The binder covered a mixed surface on YdeE, a predicted AraC-type transcriptional regulator from Bacillales. Loops rich in acidic residues and glycine lay along one side. Next to them, helices and strands formed a largely hydrophobic patch, rimmed with charged side chains.

The target sequence was: MSETKLPDMTVKDLDELKLVGFRVLCAGDDYINEIPKASSRLSARMKEIKRVVSPVHQYGAFVVEGDEDDNDGYWVCVEVEEVEDIPPDMVTLTVPPQKYAVTRHRGNNKKIMDAYDELHRWINEHHYTRLKNQWHIEKFNSWMDAENVDVELYDTISD

The starting design, a 65-residue minibinder, was: VLKAKNSLLAKRFRGKEKELEAILKKAYEKMAKKKGGELTEEEKEAVEEYLLDFFFSFFFYYFLN

The predicted pose of the binder on its target:
């Protein structure tokens, strides 16, 4: 017997996030290969990062309408309590306090787009506005197995 | 014929125009099939905004496979 449960969708106000890791910036569909490479680099070099928040999560951060300058690309990071002595080939990103609509997806990577579609519909039905020029977050609870991803999707919104 | 209408999307695929054409063709075909007919110009623009929503997402390109 299988019960279908609707994903819980909620609004969260997060305080400032201090992130340390790597910025992926490339062209077109090169992101399919470059983001996993950066994720692997982060995992391999985690011990070099001071003050990592526990439990550890991989964070993806991006701006939907990012266009050149410092907000283009995808950041693959961990959260730190404070930015201290960052390796020179790593980057930092401080995400300001923001309001998000949040859903959690557990399962196959290929179904994540369905989760996003549902989240966007929920946002519209509840009369929020997506802020496409602000930081959006993908917070991973598990990401090593593409068949069994556990990720929270954070769309930045305003009332 | 299959050129992006959205300038930001086109900019992100600079030097990768053949790949963008393939992605657009696939996306338009999926939407036209779902609709049961040809897409209007406004509907094509909406498809491109959808692609922009997820362009940077870790997961988008797994979806295209």
């Amino acid at each position: 017997m299988s019960e279908t449960k609707l994903p819980d969708m909620t609004v969260k106000d997060l305080d400032e996030l201090k992130l340390v890791g790597f910025r992926v910036l490339c062209a077109g569909d090169d992101y399919i290969n470059e983001i996993p490479k950066a994720s692997s680099r982060l995992s391999a070099r985690m011990k070099e990062i001071k003050r990592v928040v526990s439990p550890v999560h991989q964070y993806g951060a991006f701006v939907v309408e990012g266009d050149e300058d410092d907000n283009d690309g995808y950041w693959v990071c961990v959260e730190v309590e404070e930015v201290e002595d960052i390796p020179p080939d790593m980057v930092t990103l401080t995400v300001p306090p923001q309001k998000y609509a949040v859903t959690r997806h557990r399962g196959n990577n290929k179904k994540i787009m369905d989760a996003y579609d549902e989240l966007h519909r929920w946002i519209n039905e509840h009369h929020y506005t997506r802020l496409k020029n602000q930081w959006h977050i993908e917070k991973f609870n598990s990401w090593m197995d593409a068949e069994n991803v556990d990720v929270e999707l954070y769309d930045t919104i305003s009332d | 014929v299959l050129k992006a209408k959205n300038s930001l999307l086109a900019k992100r695929f600079r030097g990768k125009e053949k790949e963008l054409e393939a992605i657009l063709k696939k996306a338009y075909e999926k939407m036209a099939k779902k609709k049961g007919g040809e897409l209007t110009e406004e509907e094509k623009e909406a498809v491109e905004e959808y692609l922009l929503d997820f362009f940077f997402s870790f997961f988008f390109y797994y979806f295209l496979n």

All structures and outcomes here were computed, and none was checked by experiment. Each mutant was made from the best design so far, called the reference, and compared with it.

At the start, the binder's first helix and the following loop lay against the target's loops around G28 and D67. Its third helix set a run of aromatic side chains against target residues such as Y31, F62 and M113.

The first mutant combined L8R, K11F and D53P, and it scored far below the reference. Binder L8 had rested on target E65 and D67, K11 had formed salt bridges with D67 and E68, and D53 had paired with R130 and K132. The mutant had no reliable pose from which to read new contacts. Lost charge pairs and a proline inside a helix were both plausible causes, but they could not be separated.

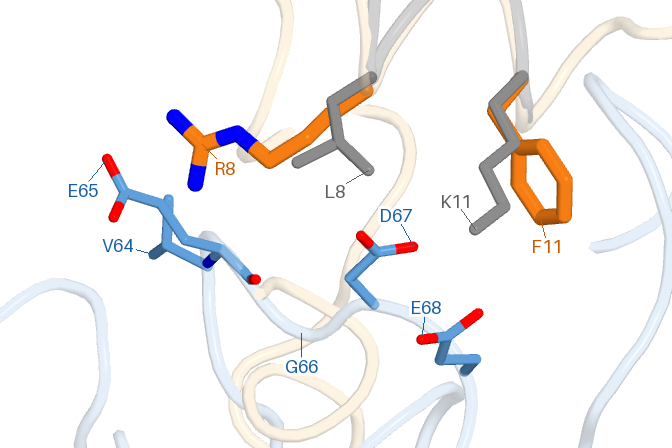
L8R and K11F overlaid on the earlier pose near target E65, D67 and E68, with old side chains gray, new ones orange and target residues blue. In every panel, a dashed line is a polar contact in that particular model; the text goes by what most predictions agree on, which may be fewer bonds.

With F13A alone, computed binding went down sharply. The binder's phenylalanine had lain against target G28, and no dependable pose remained without it. Glycine leaves the backbone exposed for a flat ring to cover, and alanine was probably too short to do the same.

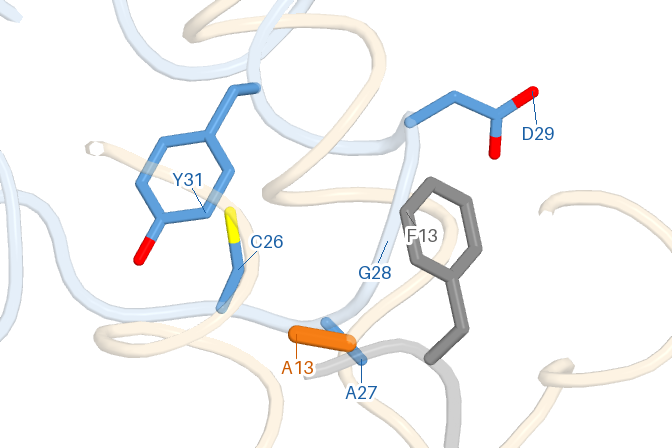
F13A overlaid on the earlier pose near target A27, G28 and D29.

F13E, K16I and Y61L together came out far behind in the prediction. Besides the ring on target G28, they removed binder K16's salt bridges to D29 and D30 and Y61's hydrogen bond to the G28 backbone. The complex was too uncertain to interpret, although trading a positive charge for a negative one near these aspartates seemed a poor match.

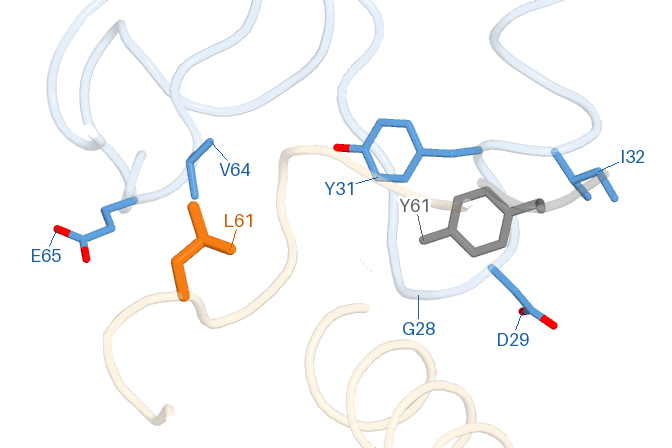
Y61L overlaid on the earlier pose near target G28, D29, Y31 and I32.

R12S was predicted to bind much more weakly. Binder R12 had made a backbone hydrogen bond with target G28, while its side chain reached the backbone of V64 and G66. No convincing pose emerged. Serine could still offer the same backbone, so the loss probably lay in arginine's reach and charge.

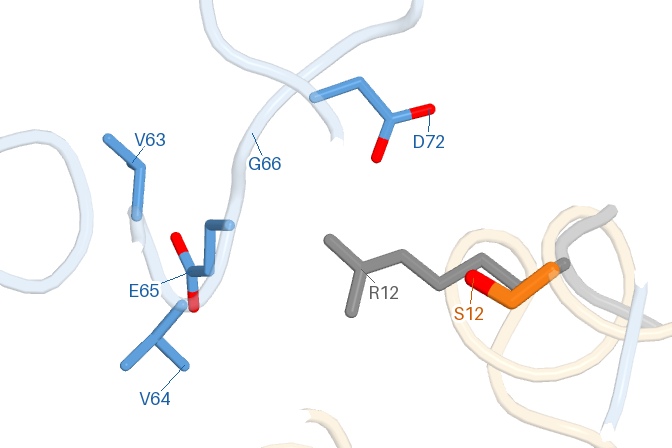
R12S beside target V63 to G66 and D72.

The mutant carrying F13G, E19D and F58Y fell far below the reference in the prediction and could not be placed reliably. Binder F13 had covered target G28, E19 had touched D29, and F58 had nestled against I35, Y74 and F140. Given the alanine result, losing the F13 ring might have been enough, leaving the shorter acid and the added hydroxyl unjudged.

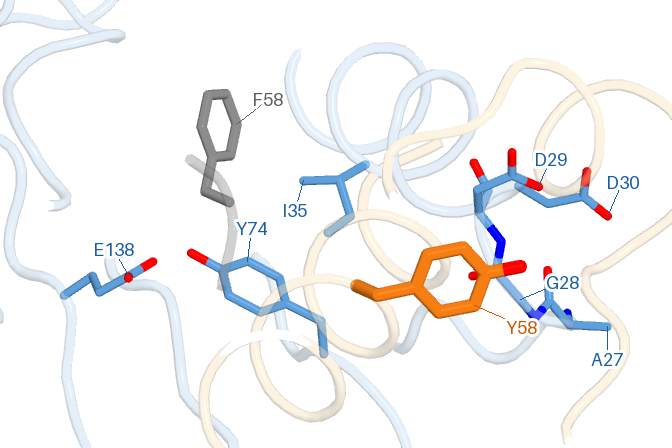
F58Y overlaid on the earlier pose, with target I35, Y74 and E138 among the residues drawn.

R12Q, F13L and F56W were jointly predicted to diminish binding greatly. They changed the binder's contacts with the target's loop backbone and enlarged a ring that had fitted among Y31, F62, D72 and G73. With no trustworthy pose, and two already sensitive positions altered, little could be learned about the tryptophan.

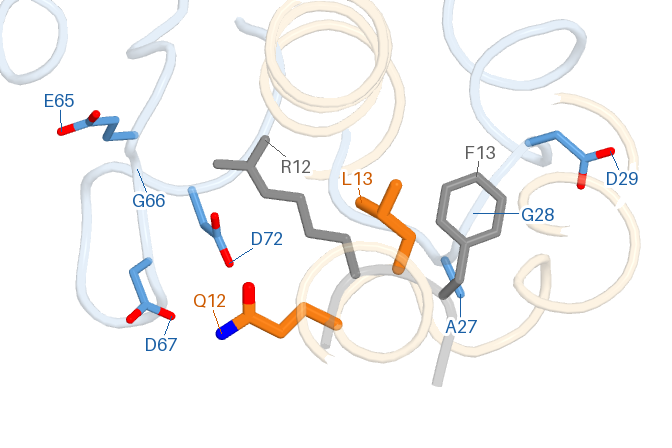
R12Q and F13L overlaid on the earlier pose near target G28, G66 and D72.

Computed binding also dropped steeply for F13S, Y50W and F54I. Binder Y50 had leaned on target M113 and hydrogen-bonded to D117, and F54 had lain across M113, Y116 and H120. The new contacts were unresolved. Tryptophan lacks tyrosine's hydroxyl and isoleucine is less suited to helices, but the missing F13 ring again confounded the result.

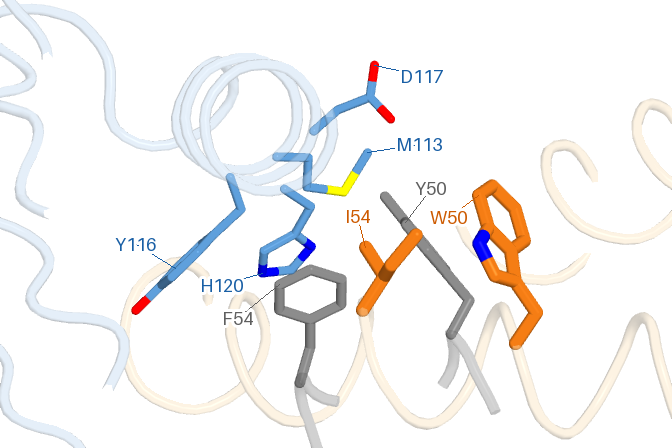
F54I and Y50W beside target M113, Y116, D117 and H120.

R14F, a single edit in the binder's loop, scored far below the reference. The arginine had only grazed target A27, yet the mutant lost any well-defined pose. The contacts did not explain so large an effect.

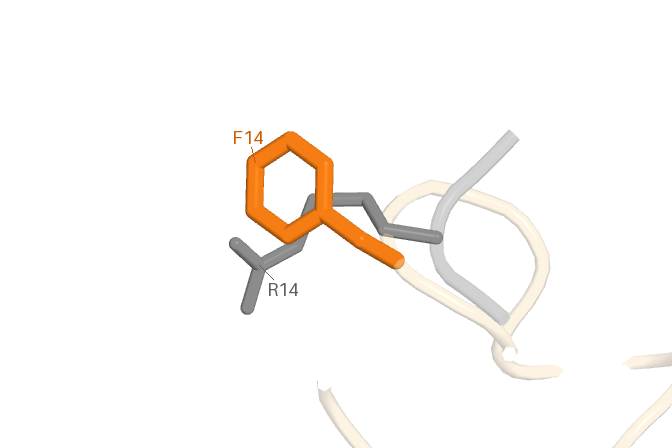
R14F, with no target residue close enough to be drawn.

The combination of R12N, F58L and F59M was predicted to bind far more weakly. It shortened the side chain that had reached the target's V64 and G66 backbone and removed two rings from the hydrophobic patch. Of these, binder F59 had sat among target residues including N109, I112 and F140. No credible pose was left to show which change mattered.

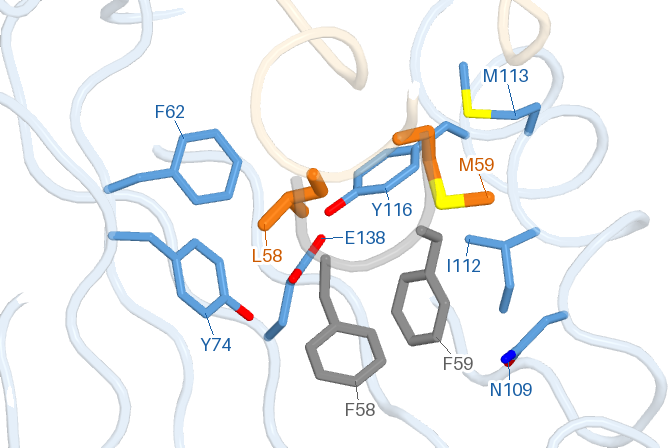
F59M and F58L overlaid on the earlier pose near target Y74, I112, M113 and E138.

R14W came out well behind in the prediction. As with phenylalanine, a faint contact with target A27 gave way to an undetermined pose. Both rings removed a positive charge near acidic loops, which may have mattered. The starting pose may also have been easy to upset.

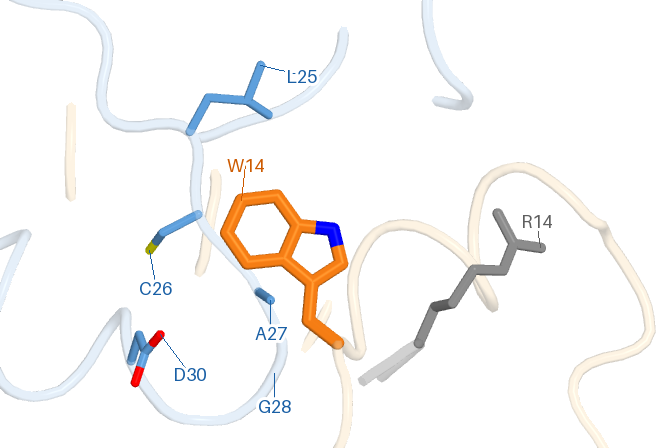
R14W overlaid on the earlier pose near target L25, A27 and D30.

F13R sent computed binding far down. The ring on target G28 was gone, and the mutant found no dependable placement, despite offering a positive charge near D29. Together with alanine, this suggested that neither a small side chain nor a long charged one could stand in for phenylalanine.

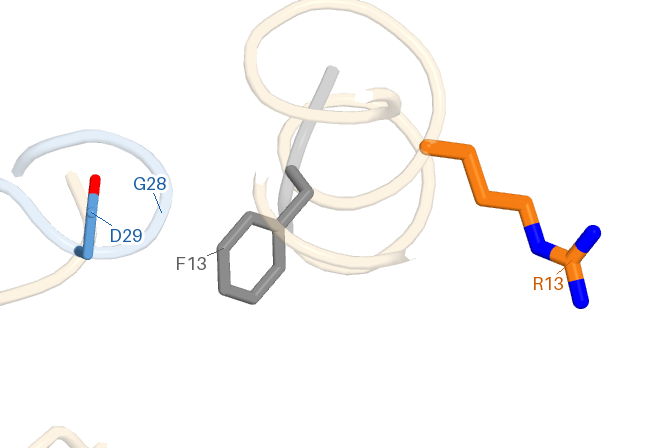
F13R overlaid on the earlier pose near target G28 and D29.

Y62N was predicted to bind more tightly. In the binder's tail, tyrosine had rested on target N109, whereas asparagine lay against K110. Elsewhere, binder K11 exchanged its salt bridge with D67 for a hydrogen bond to that residue's backbone, R12 reached the V63 backbone, and F56 met Y74. Binder S57 and F58 lost their hydrogen bonds to E138. A small polar residue may have suited this polar rim and let the interface resettle. This mutant became the reference, and N62 was carried forward.

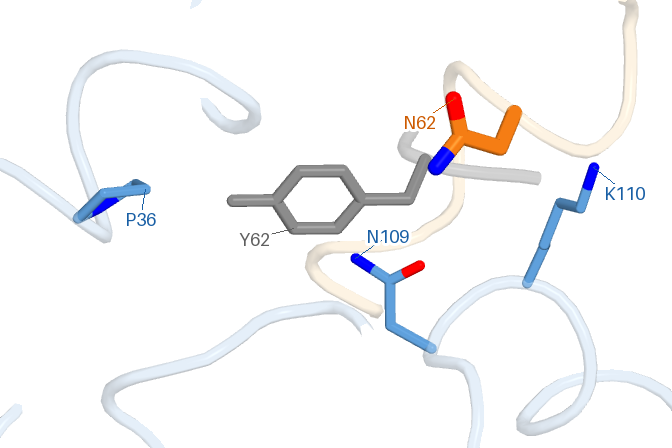
Y62N beside target P36, N109 and K110.

E19R scored about level with the new reference. Glutamate in the binder's second helix had scarcely reached target D29, while arginine lay against it and formed a salt bridge. An exposed charge pair may gain little over contact with water, which could explain why a sensible match made no real difference. The edit was not kept.

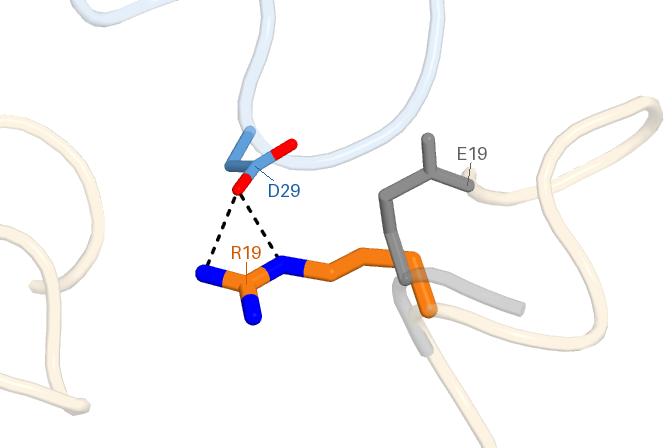
E19R beside target D29.

L8K, I23V and F54Q together were predicted to boost binding. Binder K8 retained leucine's contacts with target E65 and D67 and added a salt bridge to E65. Position 23 had no consistent target contact before or after. Q54 gave up the ring's contacts with Y116 and H120 but stayed on M113, hydrogen-bonding to its backbone and to D117.

Further away, binder R14 settled against target L25 and A27 and paired with D72, while F59 left N109, K110 and I112. The new charge pairs and hydrogen bonds offered a plausible reason for the gain, though no single edit could take the credit. All three were carried forward in the new reference.

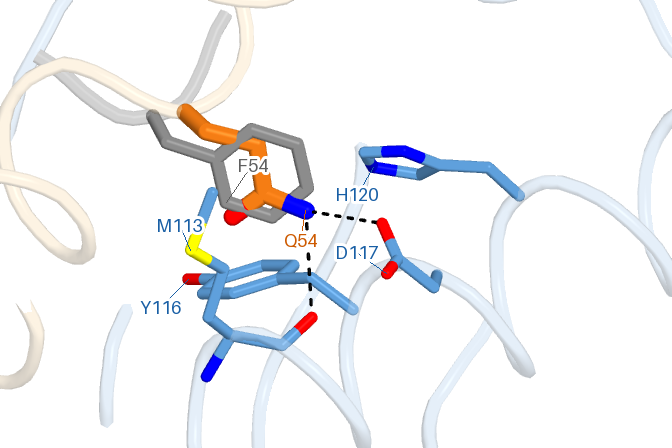
F54Q beside target M113, Y116, D117 and H120.

The mutant with D53Q, Q54L and Y61T came out far behind in the prediction. Binder Q53 lost aspartate's salt bridges with target R130 and K132, instead hydrogen-bonding to R130 and touching F62, V64 and Y116. L54 lay on M113 and Y116 but could not make glutamine's hydrogen bonds. Y61 had by then come to rest on N109 and I112, whereas T61 touched I32. The pose shifted, and binder R14 lost its hold on L25, A27 and D72. The new packing apparently failed to repay these losses, and the reference stayed.

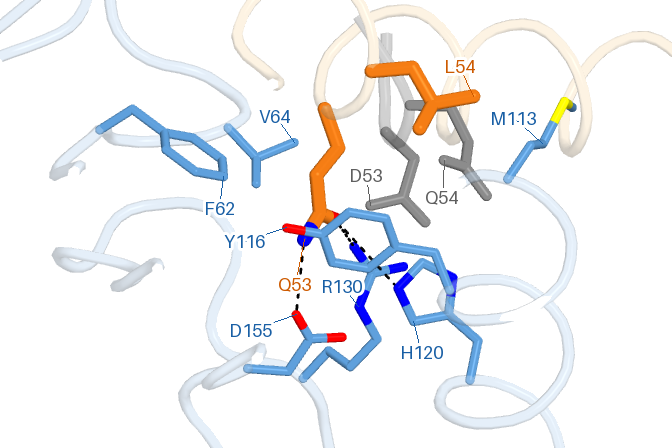
D53Q and Q54L among target F62, V64, M113, Y116 and R130.

R12N, this time alone, scored below the reference. Asparagine kept the backbone hydrogen bond with target G28 but lost arginine's bonds to the V63 and V64 backbone and its salt bridge with D72. Binder K8 and K11 paired with D72 instead, and S57 touched M113. However, K8 lost its E65 salt bridge and D67 contact, and K11 lost its bond to the D67 backbone. As with serine, a short neutral side chain seemed unable to do arginine's work, so R12 stayed.

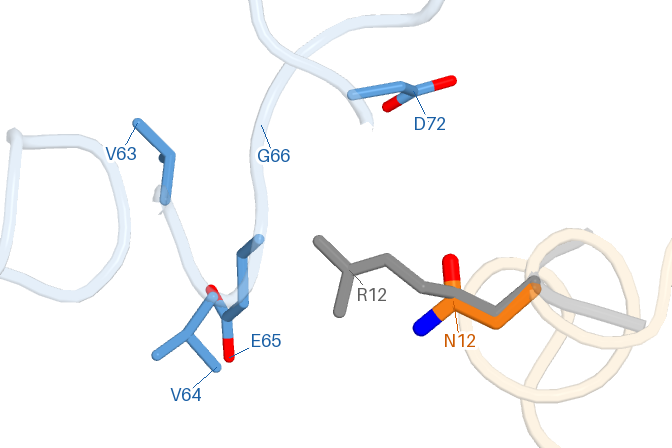
R12N beside target V63, V64 and D72.

The best design overall therefore carried L8K, I23V, F54Q and Y62N. It scored far above the starting design, and its interface was predicted with confidence.

Its sequence was: VLKAKNSKLAKRFRGKEKELEAVLKKAYEKMAKKKGGELTEEEKEAVEEYLLDQFFSFFFYNFLN

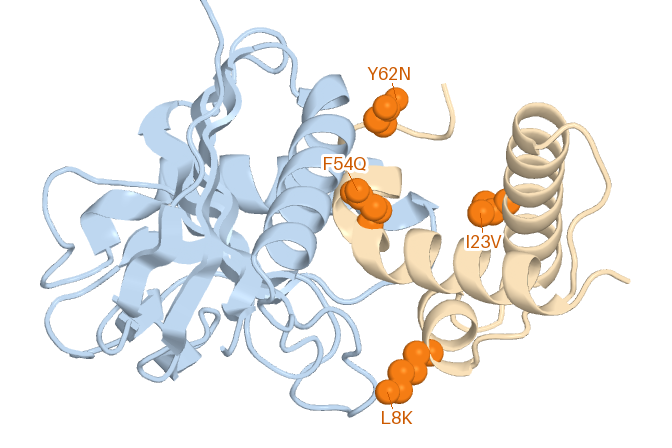
The final complex, with the target pale blue, the binder pale orange and side chains that differ from the start as orange spheres.

Along the target's acidic loops, the predictions favored long, positively charged binder side chains. The clearest case was R12, which reached both the loop backbone and target D72. Binder K8, R14 and K16 paired with E65, D72 and the D29 and D30 pair, respectively, although an extra salt bridge from position 19 added nothing. Target G28 was best covered by phenylalanine at binder position 13.

On the hydrophobic patch, the favored design set binder F55 and F56 against target Y31, F58 against M113, F60 against I35 and P36, and Y61 against I112. None of these rings was tested alone, and several changed partners along the way. The rim appeared to suit polar groups, with binder D53 facing R130 and K132, Y50 and Q54 bonding to D117, and N62 beside K110. Of these, only N62 was isolated as a gain.

The predictions argued against shortening R12, replacing F13, putting an aromatic ring at position 14 or restoring tyrosine at 62. More tentatively, they disfavored giving up the charge at 53 and the hydrogen bonds at 54 in exchange for more packing.